Changes to a nanobody modelled against thioredoxin

The target is thioredoxin from Pseudomonadota: MSEHNAVKTVSDASFESDVLQASQPVLLDFWAQWCAPCKQIAPILEELAQTYQGVQIAKINVEQHPATAARFGVRGIPTLILFKNGAVVEQIVGAPSKAKLEAFLEQHLSL

The starting nanobody, numbered sequentially along its chain: EVQLQASGGGLVQPGGSLRLSCAASGITSLIIVMSWYRQAPGKQREVVATILRDGSTKYQDSVEGRFTISRDMAKNTVYLQMNSLKPEDTAVYFCNAELERGLVYFYWGQGTQVTVSS

The predicted pose of the binder on its target:
Amino acid sequence: MSEHNAVKTVSDASFESDVLQASQPVLLDFWAQWCAPCKQIAPILEELAQTYQGVQIAKINVEQHPATAARFGVRGIPTLILFKNGAVVEQIVGAPSKAKLEAFLEQHLSL
Amino acid sequence: EVQLQASGGGLVQPGGSLRLSCAASGITSLIIVMSWYRQAPGKQREVVATILRDGSTKYQDSVEGRFTISRDMAKNTVYLQMNSLKPEDTAVYFCNAELERGLVYFYWGQGTQVTVSS
């Protein structure tokens, strides 16, 4: 039940099923342990995961799971990619404010 | 353009040693961390050893005491001294660097094969 209200951890092995085959839009956060701006947005994403029910917010560590980042040309982090129906819809490079993330989600979701 | 050149792999008997090198070139910003990763056939890439900007090091439990990460800051080169090698250490070894320039940018070197067989 509360799984929809938590940031989901994705791996290279689970990316296809967790993201591309998901029944909901997925906002995927590319991050790494030593990335200060990644850590800056992490609590914002946890909060938004509890607020927005029409999207699954997820994260993938690019150090441990490099293949997905390579597949989508992600080289700078944090990067957020919105997937719908197995396709990239939009991306944000950098650490956006909470307000920008909220506007982004509301623009691309029917909530 | 940032490039990482990894070298030093090879075939070695159990109990043997190898020293890997990873030289970074094209550096135009601050390197905040350099690491060695490995990937065995059919497995996910995993961190082996990390050296942070302040010189502190971290190791995967299975290699601690056997492997030592070090660096030459003047050459932007990181090393992995691998002692007491086991067949389980057989993998392709990759180096990684993370650079800060507004965002954090990460770069991978080409892999170097390490094979430990009796």

All structures and outcomes here are computed rather than measured, with each effect judged by comparing how predicted interfaces score.

The first design has arginine in place of Glu98 and leucine in place of Tyr105, both in CDR3, and predicted affinity rises. Glu98 lies against the target's Glu63, pairing like charges, whereas arginine rests on target Trp34. The framework gains hydrogen bonds, from Tyr37 to target Trp34 and Glu63 and from Arg45 to target Gln64. Leu105 only grazes target Arg75 and Gly76, which tyrosine covers. Relief of repulsion is plausible, though this design cannot separate the changes. Both enter the baseline, the best design so far.

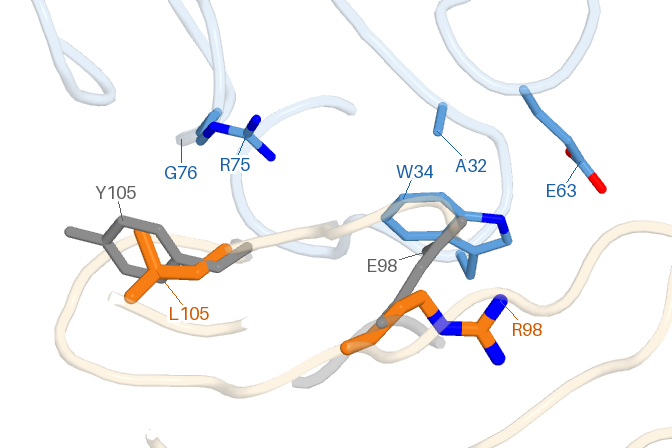
Arginine at 98 and leucine at 105 with target Trp34, Glu63, Arg75 and Gly76, old side chains in gray, new in orange and target residues in blue. Throughout, dashed lines are the polar contacts of just the one model drawn; the discussion ignores those that don't recur across predictions.

With methionine in place of Arg98 and phenylalanine in place of Leu103, the design scores far below the baseline. Methionine leaves target Trp34 for Ala32 and Glu63, while the CDR3 phenylalanine keeps target Gly76 and Val93 but loses Ile77. Either change could be responsible.

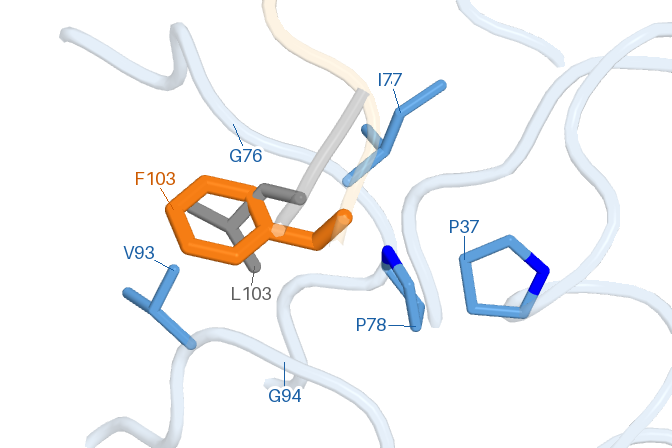
Phenylalanine at 103 with target Gly76, Ile77 and Val93.

Alanine in place of Val33, in CDR1, makes predicted affinity fall sharply. The model finds no reliable binding arrangement. Val33 has no steady target contact in the baseline, so contacts do not explain this; it may support the neighbouring loops.

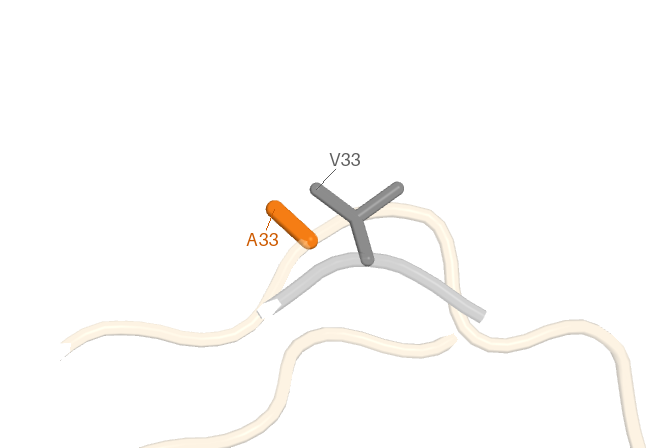
Alanine at 33, with no target residue close enough to draw.

Tyrosine in place of Leu105 scores level with the baseline, and leucine stays. The restored ring lies against target Gly76 to no evident benefit, which points to Arg98 as the source of the earlier gain.

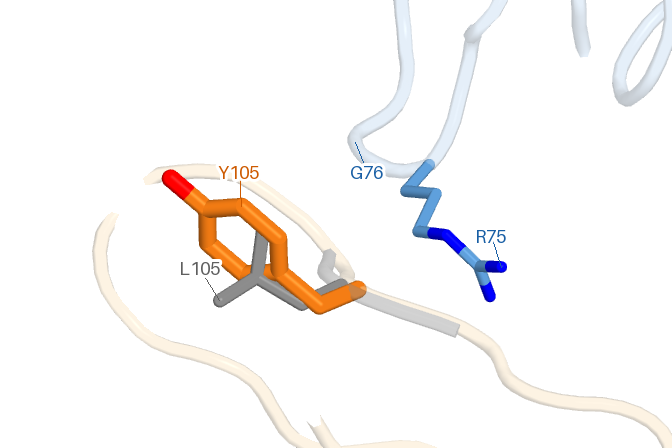
Tyrosine at 105 with target Arg75 and Gly76.

A design with leucine in place of Phe106, in CDR3, is expected to be a much weaker binder. The ring nestles among target Trp34, Val62, Val74, Arg75 and Ile77, and its backbone hydrogen-bonds to that of Arg75. With leucine the nanobody cannot be placed confidently, suggesting that this baseline relies on the ring.

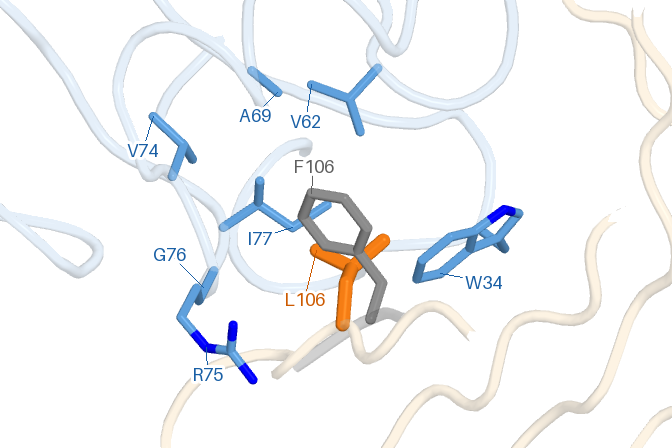
Leucine at 106 with target Trp34, Val62, Val74, Arg75 and Ile77.

Histidine in place of Arg98 scores far below the baseline. It still touches target Trp34, but the nanobody's Tyr37 trades its hydrogen bonds for one to the backbone of target Glu63, and Arg45 lets go of target Gln64. Evidently, touching Trp34 is not enough.

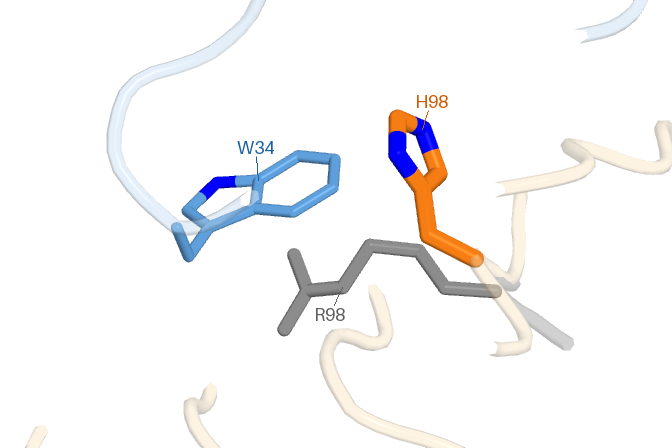
Histidine at 98 with target Trp34.

With glutamate in place of Arg98, predicted affinity falls. The acid again sits against target Glu63, the nanobody shifts, and the framework bonds rearrange as with histidine. This isolates the benefit of arginine over glutamate and is consistent with charge repulsion.

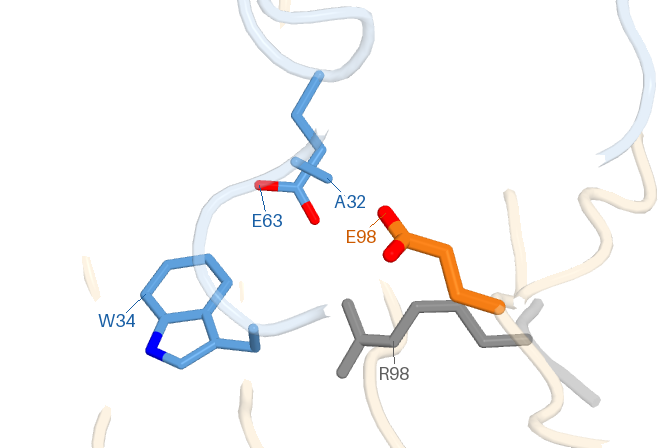
Glutamate at 98 with target Ala32, Trp34 and Glu63.

Leucine in place of Val104, in CDR3, lowers predicted affinity steeply. Valine fits against target Trp34, Cys35 and Pro37, with a backbone hydrogen bond to Ile77. Leucine keeps that bond but loses Pro37, and framework contacts shift, so the longer side chain probably seats the loop less well.

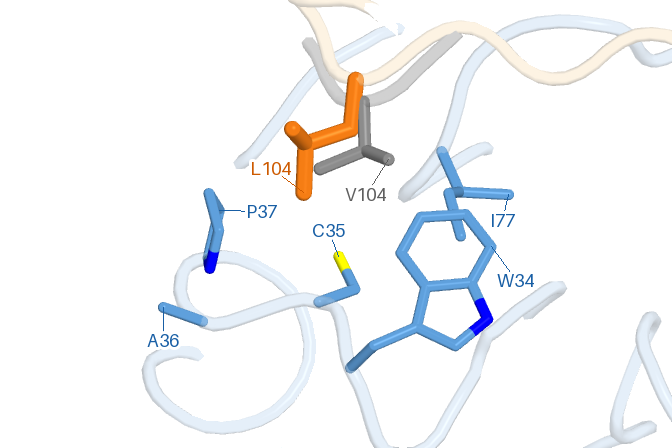
Leucine at 104 with target Trp34, Cys35, Pro37 and Ile77.

Combining leucine in place of Phe106 with alanine in place of Tyr107 scores far below the baseline. No dependable complex emerges. CDR3's Tyr107 normally lies along target Arg75, but leucine at 106 is already this disruptive alone, so the alanine's effect is unknown.

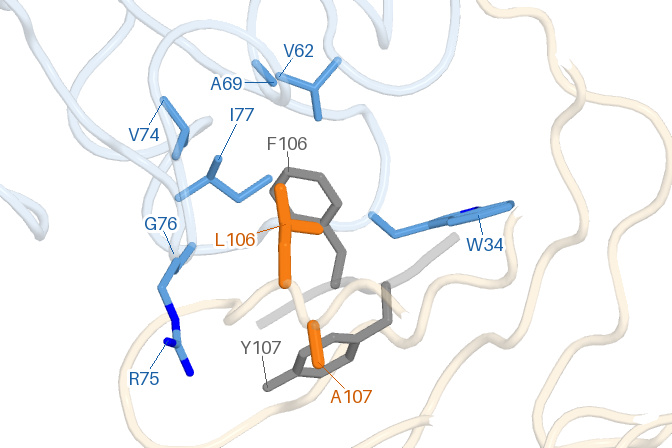
Leucine at 106 and alanine at 107 with target Trp34, Val62, Arg75 and Ile77.

Tyrosine in place of both Arg98 and Phe106 is expected to give a much weaker binder. Tyr98 keeps the contact with target Trp34. Tyr106 gains a hydrogen bond to the backbone of target Val74 but loses Trp34, Val62 and Ile77. Its hydroxyl may pull the ring off this hydrophobic patch, although the two changes cannot be disentangled.

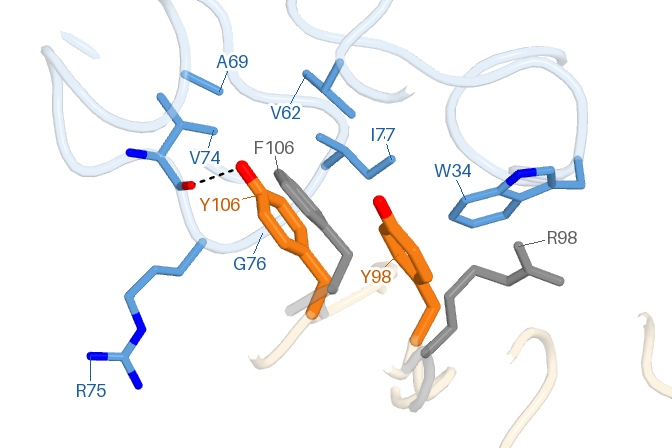
Tyrosines at 98 and 106 with target Trp34, Val62, Val74 and Ile77.

Valine in place of both Phe106 and Tyr107 sends predicted affinity far down. The placement becomes uncertain. Short, branched side chains may fail to replace the rings around target Arg75, but neither change is tested alone.

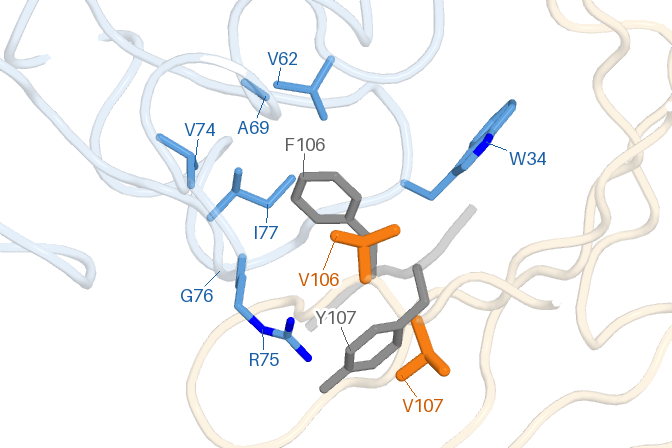
Valines at 106 and 107 with target Trp34, Val62, Arg75 and Ile77.

The design with phenylalanine in place of Val104 and glutamine in place of Tyr107 scores far below the baseline. It too lacks a convincing docked position. A ring may crowd valine's niche by target Cys35 and Pro37, and removing tyrosine from target Arg75 may also matter.

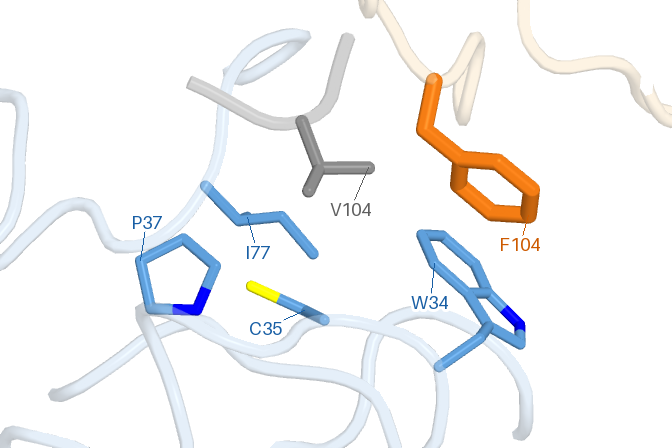
Phenylalanine at 104, laid onto the baseline's pose, with target Trp34, Cys35, Pro37 and Ile77.

With tryptophan in place of Arg98, the nanobody is expected to be a weaker binder. The indole reaches target Val62 and Ile77 as well as Trp34, while the framework bonds rearrange as with histidine. Broader hydrophobic contact here brings no net benefit.

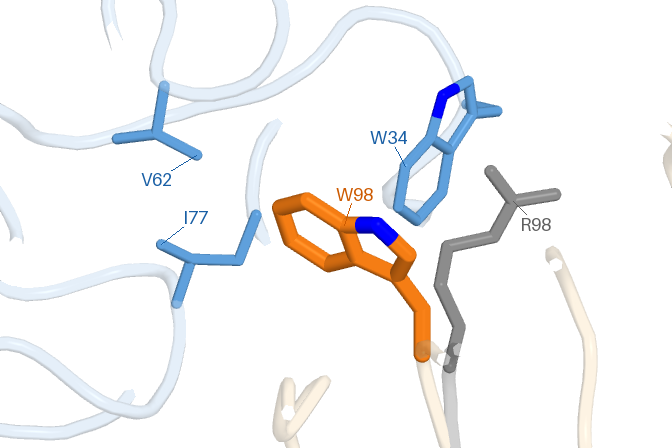
Tryptophan at 98 with target Trp34, Val62 and Ile77.

Alanine in place of Arg98 scores above the baseline and is carried forward. Its methyl group still meets target Trp34, the nanobody's Val33 returns to that ring, and Tyr37 lies against target Pro66 and bonds to the Glu63 backbone. The framework bonds lost with histidine are lost here too, so their loss cannot alone explain that result. A small, neutral residue may let Trp34 settle without repelling Glu63, though size is not everything, since arginine outscores smaller histidine.

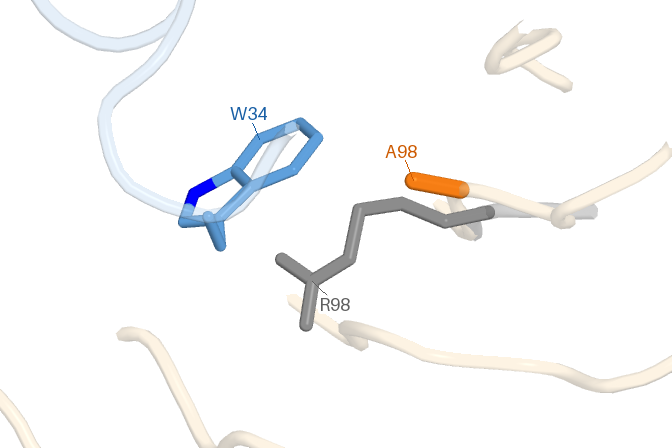
Alanine at 98 with target Trp34.

Methionine in place of Leu103 leaves predicted affinity about the same, so leucine remains. It extends from target Gly76 and Ile77 to Val93 and Gly94, while the nanobody's Val104 loses target Pro37. The gain and loss may offset each other.

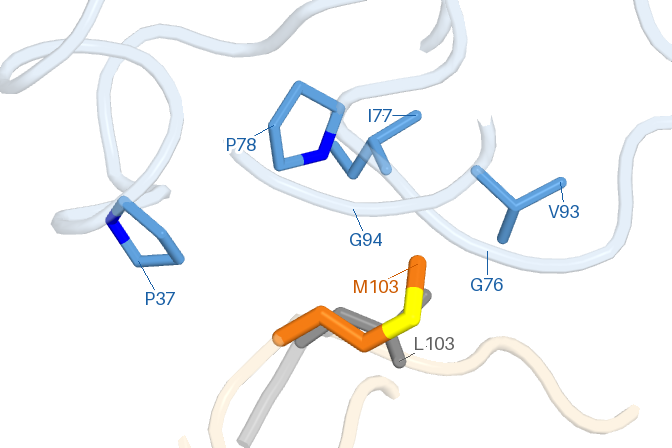
Methionine at 103 with target Gly76, Ile77, Val93 and Gly94.

Proline in place of Phe106 scores far below the baseline. The model cannot settle on a complex. Proline removes the ring, constrains the loop and lacks an amide hydrogen, so it probably disrupts the backbone pairing with target Arg75.

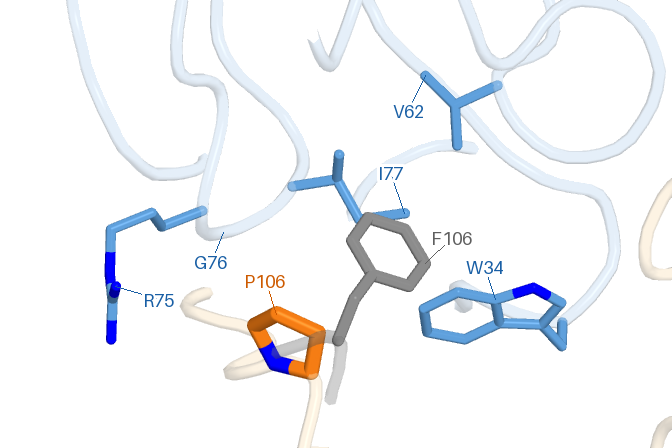
Proline at 106 with target Trp34, Val62, Arg75 and Ile77.

With leucine in place of Phe106, now alongside Ala98, predicted affinity rises, and this becomes the baseline. Leucine keeps target Trp34 and the backbone bond to Arg75 but gives up side-chain contact with Val62, Arg75 and Ile77, so contacts do not explain the gain. The same change scores far lower beside Arg98. Both positions meet Trp34, and the best fit at one seems to depend on the other.

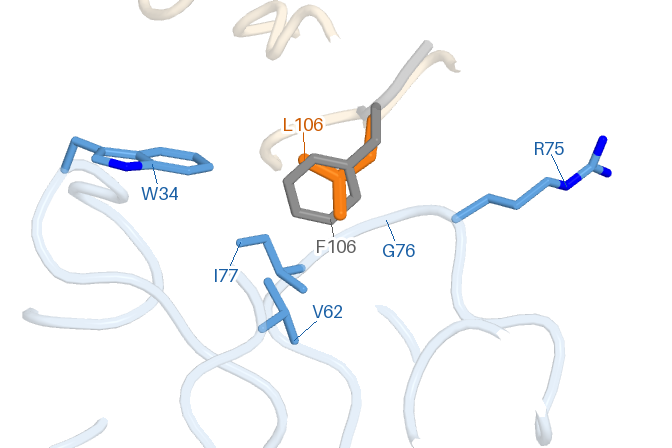
Leucine at 106 with target Trp34, Val62, Arg75 and Ile77.

Tyrosine in place of Leu105 scores on a par with this baseline, which is retained. The ring meets target Gly76, while the nanobody's Leu103 loses target Gly76 and Ile77. Again there is little to choose between these residues.

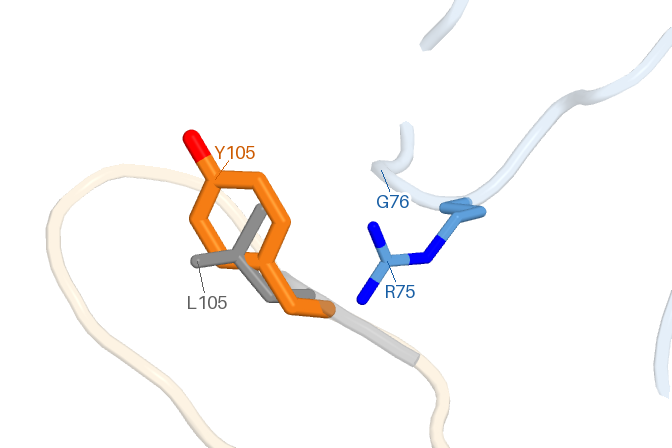
Tyrosine at 105 with target Arg75 and Gly76.

The best design carries Ala98, Leu105 and Leu106. It has a confidently modelled interface and is expected to be a much stronger binder than the start.

Its sequence is: EVQLQASGGGLVQPGGSLRLSCAASGITSLIIVMSWYRQAPGKQREVVATILRDGSTKYQDSVEGRFTISRDMAKNTVYLQMNSLKPEDTAVYFCNAALERGLVLLYWGQGTQVTVSS

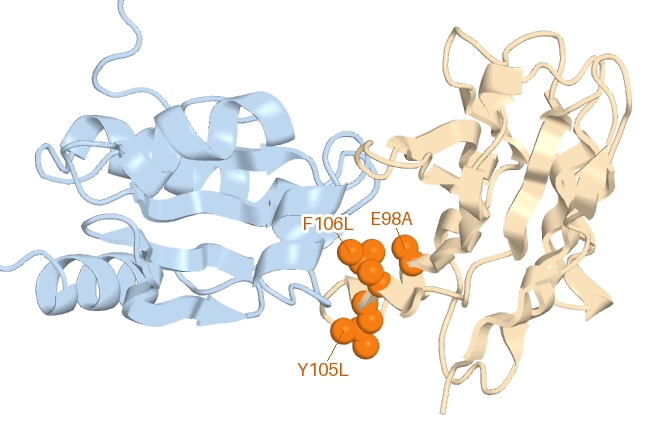
The final complex, with the target pale blue, the nanobody pale orange and side chains that differ from the start as orange spheres.

Against this target, the predictions favor compact hydrophobic side chains around its Trp34, supplied by the nanobody's Val33, Ala98, Val104 and Leu106, with backbone hydrogen bonds from 104 and 106 to target Ile77 and Arg75. Leucine is preferred at 106 with alanine at 98, but phenylalanine with arginine. Position 103 accepts leucine or methionine over target Gly76 and Ile77, and 105 accepts leucine or tyrosine. In the framework, Tyr37 and Trp108 meet target Pro66, while Tyr37 and CDR2's Thr50 hydrogen-bond to target Glu63, though these positions are never varied. The predictions argue against glutamate or aromatic rings at 98, enlarging Val104, trimming Val33 and proline at 106. Keeping Tyr107 is prudent, but it is only ever changed together with another residue.